# Shaping a minibinder against phosphoglycerate mutase

A tryptophan stands out at this site on a phosphoglycerate mutase from the Bacteroidota/Chlorobiota group. It sits on a helix, with other aromatic side chains and several acidic ones nearby. The binder is a 63-residue minibinder that meets the site with two helices. All structures and binding effects here, however plausible, are computed predictions and have not been measured.

Target sequence: MDLYFLRHTTVAVDNDVCYGQTEIPVASSFLQEAADTMKLVPDKMHAVYFSSPTRRCIQLAEFISKRPAMQDDRLADLNFGAWERKKWDEIEEQQLESWMSDVIYQAPPDGESYEQLILRIKDFFEEIIMKNYKTVVISTHASVIRAILSYVLEIPYHRTFDMQIAFGSITKISVDGQSITVEYINRV

Starting binder: MFRLTRKEMLVAFLVFLISQMFGLSEEEIEEMVERQSKKYGFDREVESKILRAVLELIDYRRF

Structure prediction before any mutation:
Amino acid sequence: MDLYFLRHTTVAVDNDVCYGQTEIPVASSFLQEAADTMKLVPDKMHAVYFSSPTRRCIQLAEFISKRPAMQDDRLADLNFGAWERKKWDEIEEQQLESWMSDVIYQAPPDGESYEQLILRIKDFFEEIIMKNYKTVVISTHASVIRAILSYVLEIPYHRTFDMQIAFGSITKISVDGQSITVEYINRV
Amino acid sequence: MFRLTRKEMLVAFLVFLISQMFGLSEEEIEEMVERQSKKYGFDREVESKILRAVLELIDYRRF
């Protein structure tokens, strides 16, 4: 089984805005970025397509597949809860400081921690690798791709920040029986 | 590197975390530091110190 993890294309929002599961439109460069990503996806006609439920991920998956993608809530980005759509400097200083001291285990108010995200991604991955799919394409977010890499490589999640996951990039994992191989990371 | 105030340090750590979570380019990091500095009334010397601190945090994690 070959799994291709796609990060959605560039979004039309300033980099000072906190967003995770919030719906954010893609940038005007979407068609060019999506076309570039599509060139890197092999076997497009026979692949099974999964997507995060956010439009930015669905748009990329369906641009490539030309058909509806299977949405899975486990592929969603981190839930920033009460911080969603706020500018980072609008967040209460004490709350932000507390969260920054332990981002893996601390959650934003009404949000989720990275530990909770890792657990739902692990559950998705373990389910998918038990299927009889040959080629799987997964349109998702950088946080999810980092969670898969952390799980497969058995490294702490914070070590995945040493790896770039660019907008529109592809990360390939192959599964053959008990063998799991990271074939490449952040192909653009 | 000169010592940063508590507020300046928080801005540096915030920019660092956002840069890692969202995969910001160095240009995007510079833009974010500039916007934060203008907002808090930091002068160009302080802005430069914050940017240097962010970039050093990124390089330190690579060692």

Initially, the binder's first helix lies against the target's Trp88, Leu96, Trp99, Met100 and Phe161, while its second reaches the target's Asn15 and Asp89. Every change is made in the binder, on the running best, which begins as this starting design.

## Variant 1

What is modeled here is glycine 23 to phenylalanine with tyrosine 40 to isoleucine, and it appears to impair binding. Neither original residue touches the target consistently, and the variant cannot be placed reliably, so contacts offer no explanation. Gly23 lies in the loop after the first helix, where the turn may need glycine's flexibility.

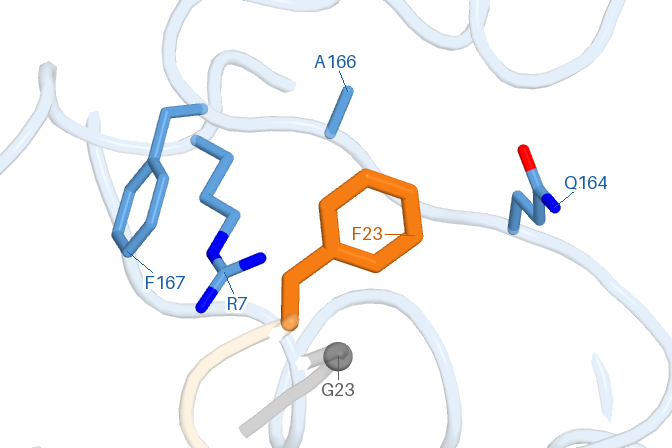
Glycine 23 to phenylalanine near the target's Arg7, Gln164 and Phe167, with the old side chain gray, the new one orange and target residues blue. The close-ups each come from a single predicted structure, whose polar contacts are dashed; the discussion ignores those that don't recur across predictions.

## Variant 2

The predicted effect of phenylalanine 13 to aspartate with arginine 61 to lysine is neutral. Phe13 rests on the target's Met100, while Arg61 only grazes the stretch from His158 to Asp162. The new pose is uncertain, but tolerating an acid in place of a ring suggests that position 13 contributes little.

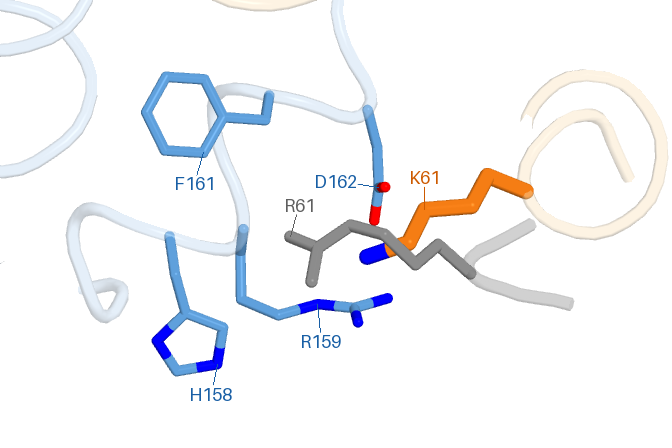
Arginine 61 to lysine beside the target's His158, Arg159, Phe161 and Asp162.

## Variant 3

Leucine 10 to methionine with leucine 17 to phenylalanine is predicted to be no advance on the running best, and no setback. Met10 adds the target's Glu93 to the existing Glu97 contact. Position 17 trades the target's Trp99 for Met100, and the binder's Leu24 leaves Asn15. The gains and losses may simply cancel.

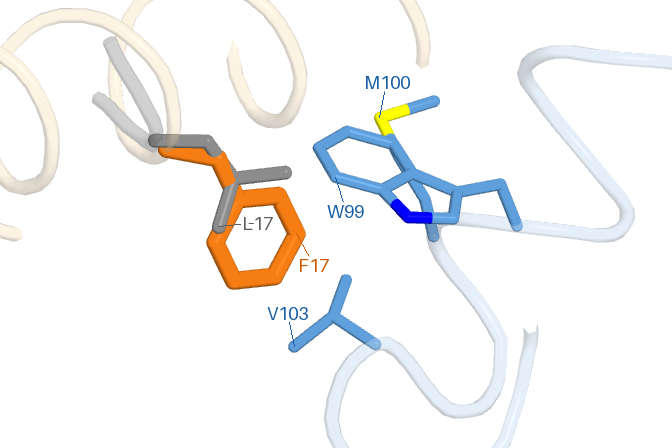
Leucine 17 to phenylalanine with the target's Trp99, Met100 and Val103.

## Variant 4

With phenylalanine 13 to methionine and isoleucine 18 to lysine, the modeled hold on the target is looser. The original residues cover the target's Met100 and Trp88 respectively, and no dependable pose emerges for their replacements. Since position 13 has accepted aspartate, I suspect Lys18, which would put a charge where a hydrophobic side chain meets the tryptophan.

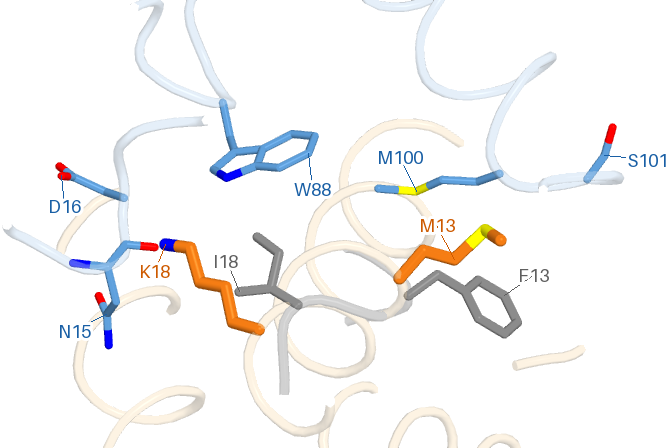
Isoleucine 18 to lysine and phenylalanine 13 to methionine, with the target's Asn15, Asp16, Trp88 and Met100.

## Variant 5

Modeling glutamine 20 to phenylalanine with glutamine 36 to arginine appears to leave binding unaffected. Phe20 leans on the target's Phe161 as the glutamine does. Arg36 forms a salt bridge with the target's Asp16, where Gln36 merely brushes Asp89. The binder's Met32 also reaches Asn15, but its Met21 loses Phe161, possibly offsetting the additions.

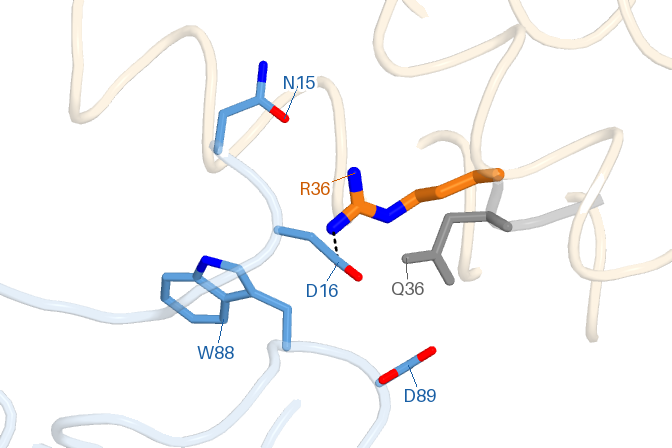
Glutamine 36 to arginine among the target's Asn15, Asp16, Trp88 and Asp89.

## Variant 6

Judged against the running best, leucine 24 to lysine with lysine 39 to alanine reduces predicted binding. Leu24 sits against the target's Asn15, and Lys39 against Asp89. The variant's placement is unreliable, but alanine probably falls short of the aspartate and removes a complementary charge. Either change could be responsible.

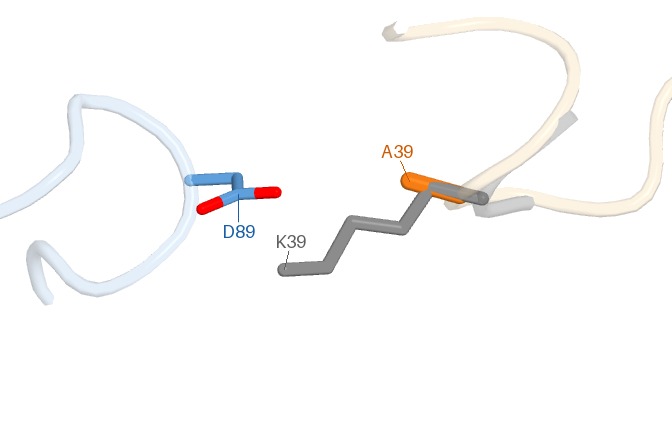
Lysine 39 to alanine near the target's Asp89, with the variant laid onto the earlier design's pose.

## Variant 7

Phenylalanine 22 to leucine with glutamate 28 to lysine is a predicted regression. Phe22 meets the target's Tyr19, whereas Glu28 hardly reaches Asn15. Without a trustworthy new pose, my guess is that leucine cannot replace the broad aromatic contact, though the charge reversal may also matter.

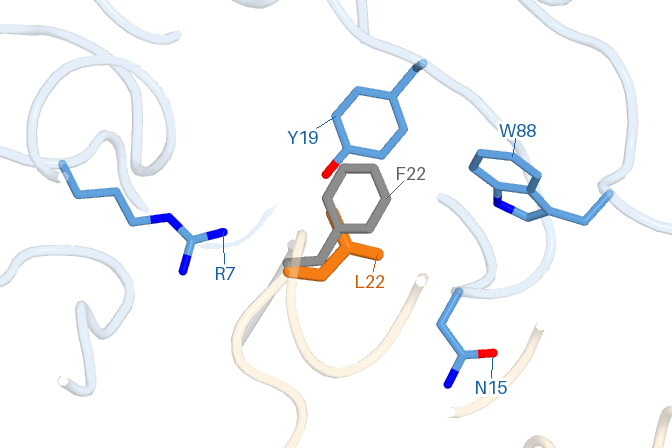
Phenylalanine 22 to leucine, laid onto the earlier design's pose, with the target's Arg7, Asn15, Tyr19 and Trp88.

## Variant 8

After arginine 35 to lysine and arginine 61 to serine, the computed hold is neither tighter nor looser. Position 35 swaps a hydrogen bond to the target's Asn15 for a salt bridge with Asp16, and Ser61 settles against Asp162. The binder's Leu17 replaces Met21 on the target's Phe161, Met21 gains a backbone hydrogen bond to Arg7, and the binder's Arg6 loses its salt bridge with Glu97. This looks like an even exchange.

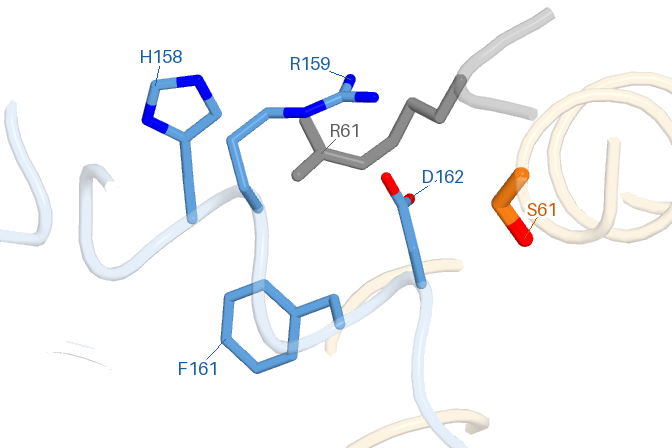
Arginine 61 to serine beside the target's His158, Arg159, Phe161 and Asp162.

## Variant 9

The model now takes isoleucine 18 to threonine with arginine 62 to tryptophan, and binding appears to suffer. Ile18 covers the target's Trp88, while Arg62 only skims Gln164. No convincing pose results. Both variants that make position 18 more polar fare worse, which suggests that Trp88 needs a hydrophobic partner, although neither tests that change alone.

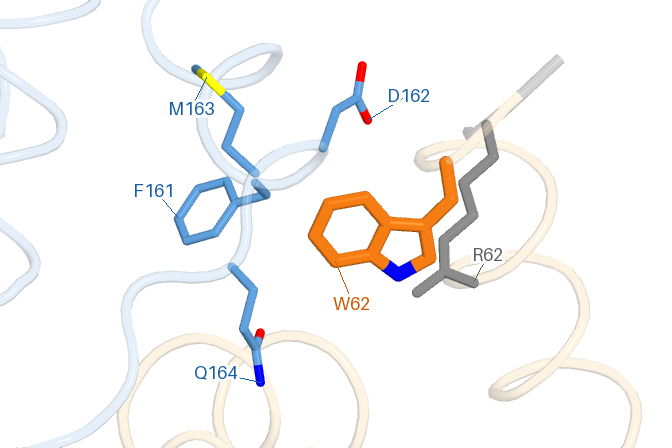
Arginine 62 to tryptophan near the target's Phe161, Asp162, Met163 and Gln164.

## Variant 10

The computed effect of leucine 10 to phenylalanine with glutamate 31 to aspartate is an improvement. Leu10 contacts only the target's Glu97, but Phe10 spreads across Glu93, Leu96, Glu97 and Met100. Position 31 has no lasting contact either way, so the ring is the likelier cause. It reaches hydrophobic surface that Met10 misses in variant 3. Both changes carry forward.

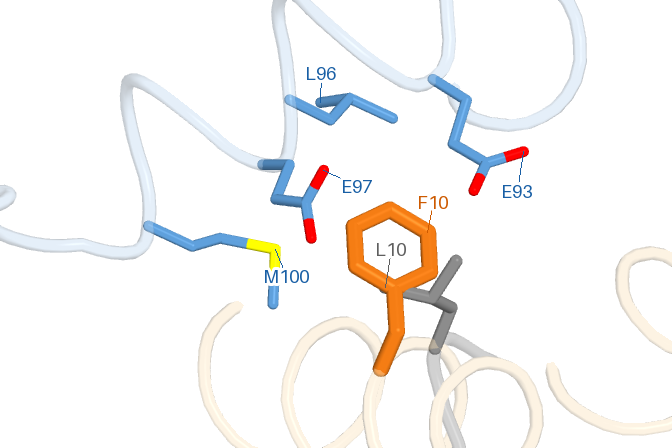
Leucine 10 to phenylalanine against the target's Glu93, Leu96, Glu97 and Met100.

## Variant 11

Phenylalanine 13 to threonine with arginine 61 to methionine is predicted to match the running best. Thr13 rests on the target's Met100, which Phe13 now scarcely touches, and position 61 stays on the fringe near Asp162. Extra contact with Met100 may be redundant with the binder's Phe10 already there.

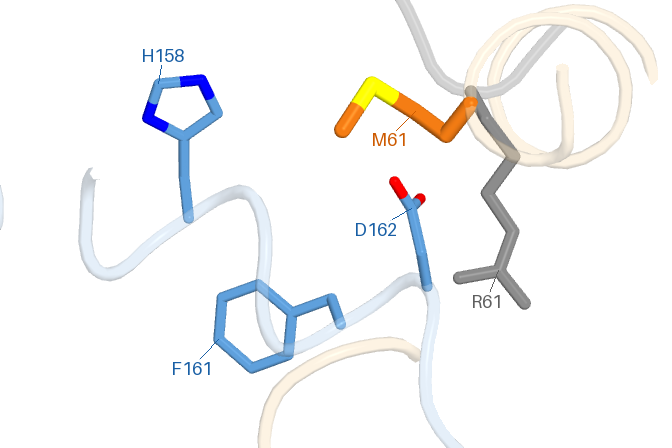
Arginine 61 to methionine near the target's His158, Phe161 and Asp162.

## Variant 12

With phenylalanine 13 to arginine and phenylalanine 22 to tyrosine, the predicted hold is tighter. Position 13 remains marginal to the target's Met100. Tyr22 keeps the contacts with the target's Tyr19 and Trp88, gives up Phe80, and adds a hydrogen bond to Tyr19's backbone. The binder's Leu17 gains Phe161, and its Met21 trades Tyr114 for Trp88.

Tyrosine plausibly helps by offering a hydroxyl while preserving the ring. Both changes are kept.

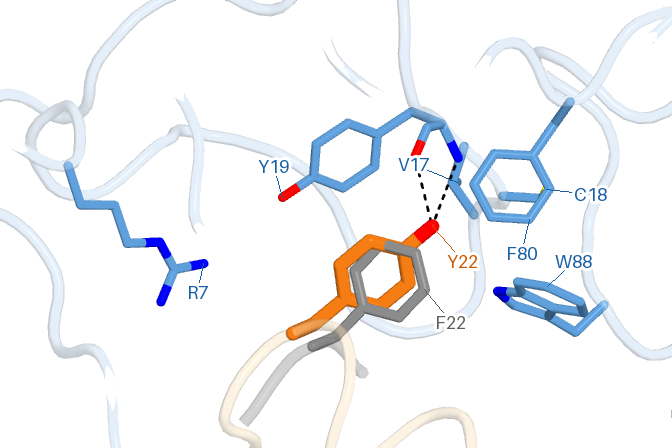
Phenylalanine 22 to tyrosine with the target's Arg7, Tyr19, Phe80 and Trp88.

## Variant 13

Next modeled is glutamine 20 to lysine with leucine 24 to phenylalanine, which appears to enhance binding. Lys20 stays against the target's Phe161 and hydrogen-bonds to its backbone, replacing Gln20's backbone hydrogen bond to Arg146. Phe24 lies against the target's Asn15, which Leu24 by now only grazes. The binder's Tyr22 gains a backbone hydrogen bond to Arg7, Met32 reaches Trp88, and Arg35 hydrogen-bonds to Asn15.

This segment seems better seated, though the credit cannot be divided. Both changes join the running best.

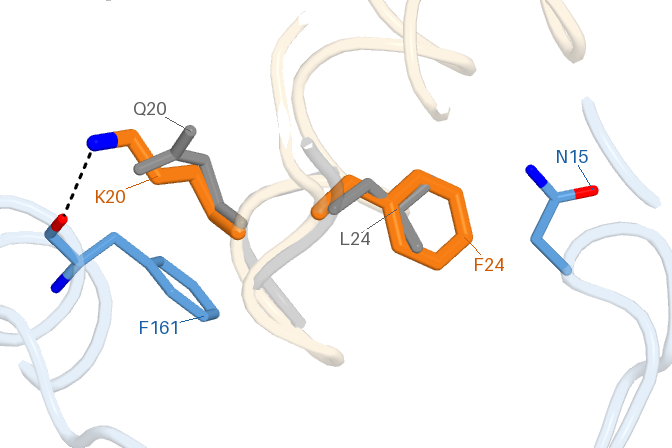
Glutamine 20 to lysine and leucine 24 to phenylalanine, with the target's Asn15 and Phe161.

## Variant 14

The effect of lysine 7 to serine with arginine 61 to alanine is computed as neutral. Position 7 loses its faint contact with the target's Glu93. Position 61 loses a salt bridge with the target's Asp162 and a hydrogen bond to His158's backbone, but also escapes the like charge of Arg159. Those reliefs and losses may balance, helped by the binder's Arg6 pairing with Glu97 and its Tyr40 hydrogen-bonding to Glu93.

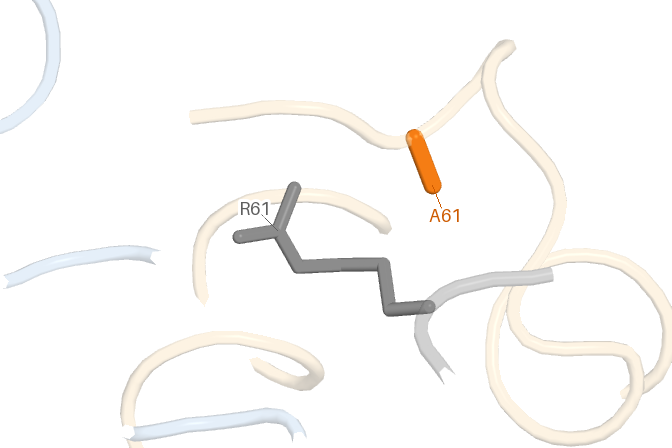
Arginine 61 to alanine, with the old binder laid onto the new pose and no target residue close enough to draw.

## Variant 15

Methionine 21 to isoleucine with tyrosine 40 to arginine is a predicted improvement on the running best. Ile21 retains the target's Trp99 and Phe161 but gives up Phe80 and Trp88. Arg40 turns simple contact with the target's Glu93 into a salt bridge. The binder's Arg35, meanwhile, loses its hydrogen bond to Asn15 and approaches the like-charged Lys87.

The new charge pair may outweigh these costs, or the less flexible isoleucine may fit more economically. Both changes carry forward.

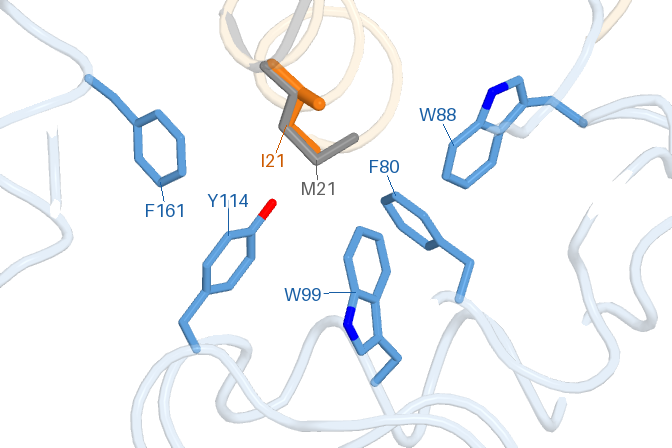
Methionine 21 to isoleucine among the target's Phe80, Trp88, Trp99, Tyr114 and Phe161.

## Variant 16

With lysine 20 to isoleucine and glutamate 28 to glutamine, the expected hold is much the same. Either residue at position 20 lies against the target's Phe161. Gln28 keeps the contact with the target's Asn15, with a side-chain hydrogen bond replacing a backbone one. The binder's Arg35 moves clear of Lys87, but its Ile21 loses Phe161, perhaps canceling the benefit.

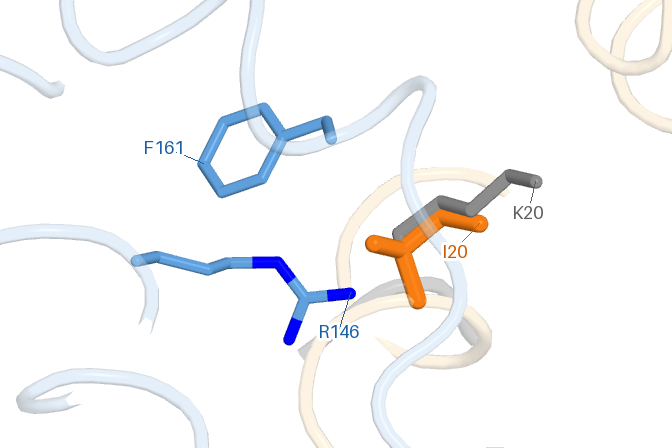
Lysine 20 to isoleucine beside the target's Arg146 and Phe161.

## What this target wants

The overall best is variant 15, which combines the changes from variants 10, 12, 13 and 15. Its predicted binding is far better than the starting design's, and its interface is modeled with confidence.

Final binder: MFRLTRKEMFVARLVFLISKIYGFSEEEIEDMVERQSKKRGFDREVESKILRAVLELIDYRRF

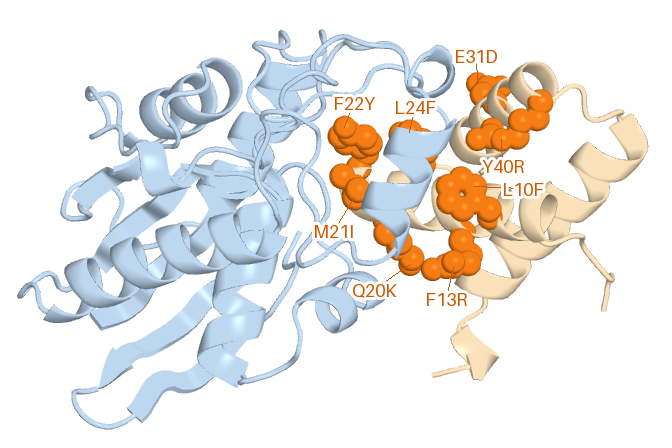
The final complex, with the target pale blue, the binder pale orange and side chains that differ from the start as orange spheres.

The predictions favor a hydrophobic face on the binder's first helix. Phe10 and Leu14 cover the target's Leu96 and Met100, Leu17 and Ile21 meet Trp99 and Phe161, and Ile18 covers Trp88. At the helix end, the binder's Tyr22 supplies both a ring and a hydrogen bond for the target's Tyr19, with Phe24 against Asn15 just beyond.

On the second helix, they favor Met32 against the target's Trp88 and basic residues facing its acids: Arg35 with Asp16, and Lys39 and Arg40 with Glu93. Extra salt bridges do not always help, as variants 5 and 8 show.

Binder positions 13 and 61 tolerate varied chemistry, and position 20 accepts several side chains long enough to reach the target's Phe161. Remembering that every change came paired, the predictions argue against polar residues at binder position 18, losing the ring at 22, bulk at 23, lysine at 24 and trimming Lys39.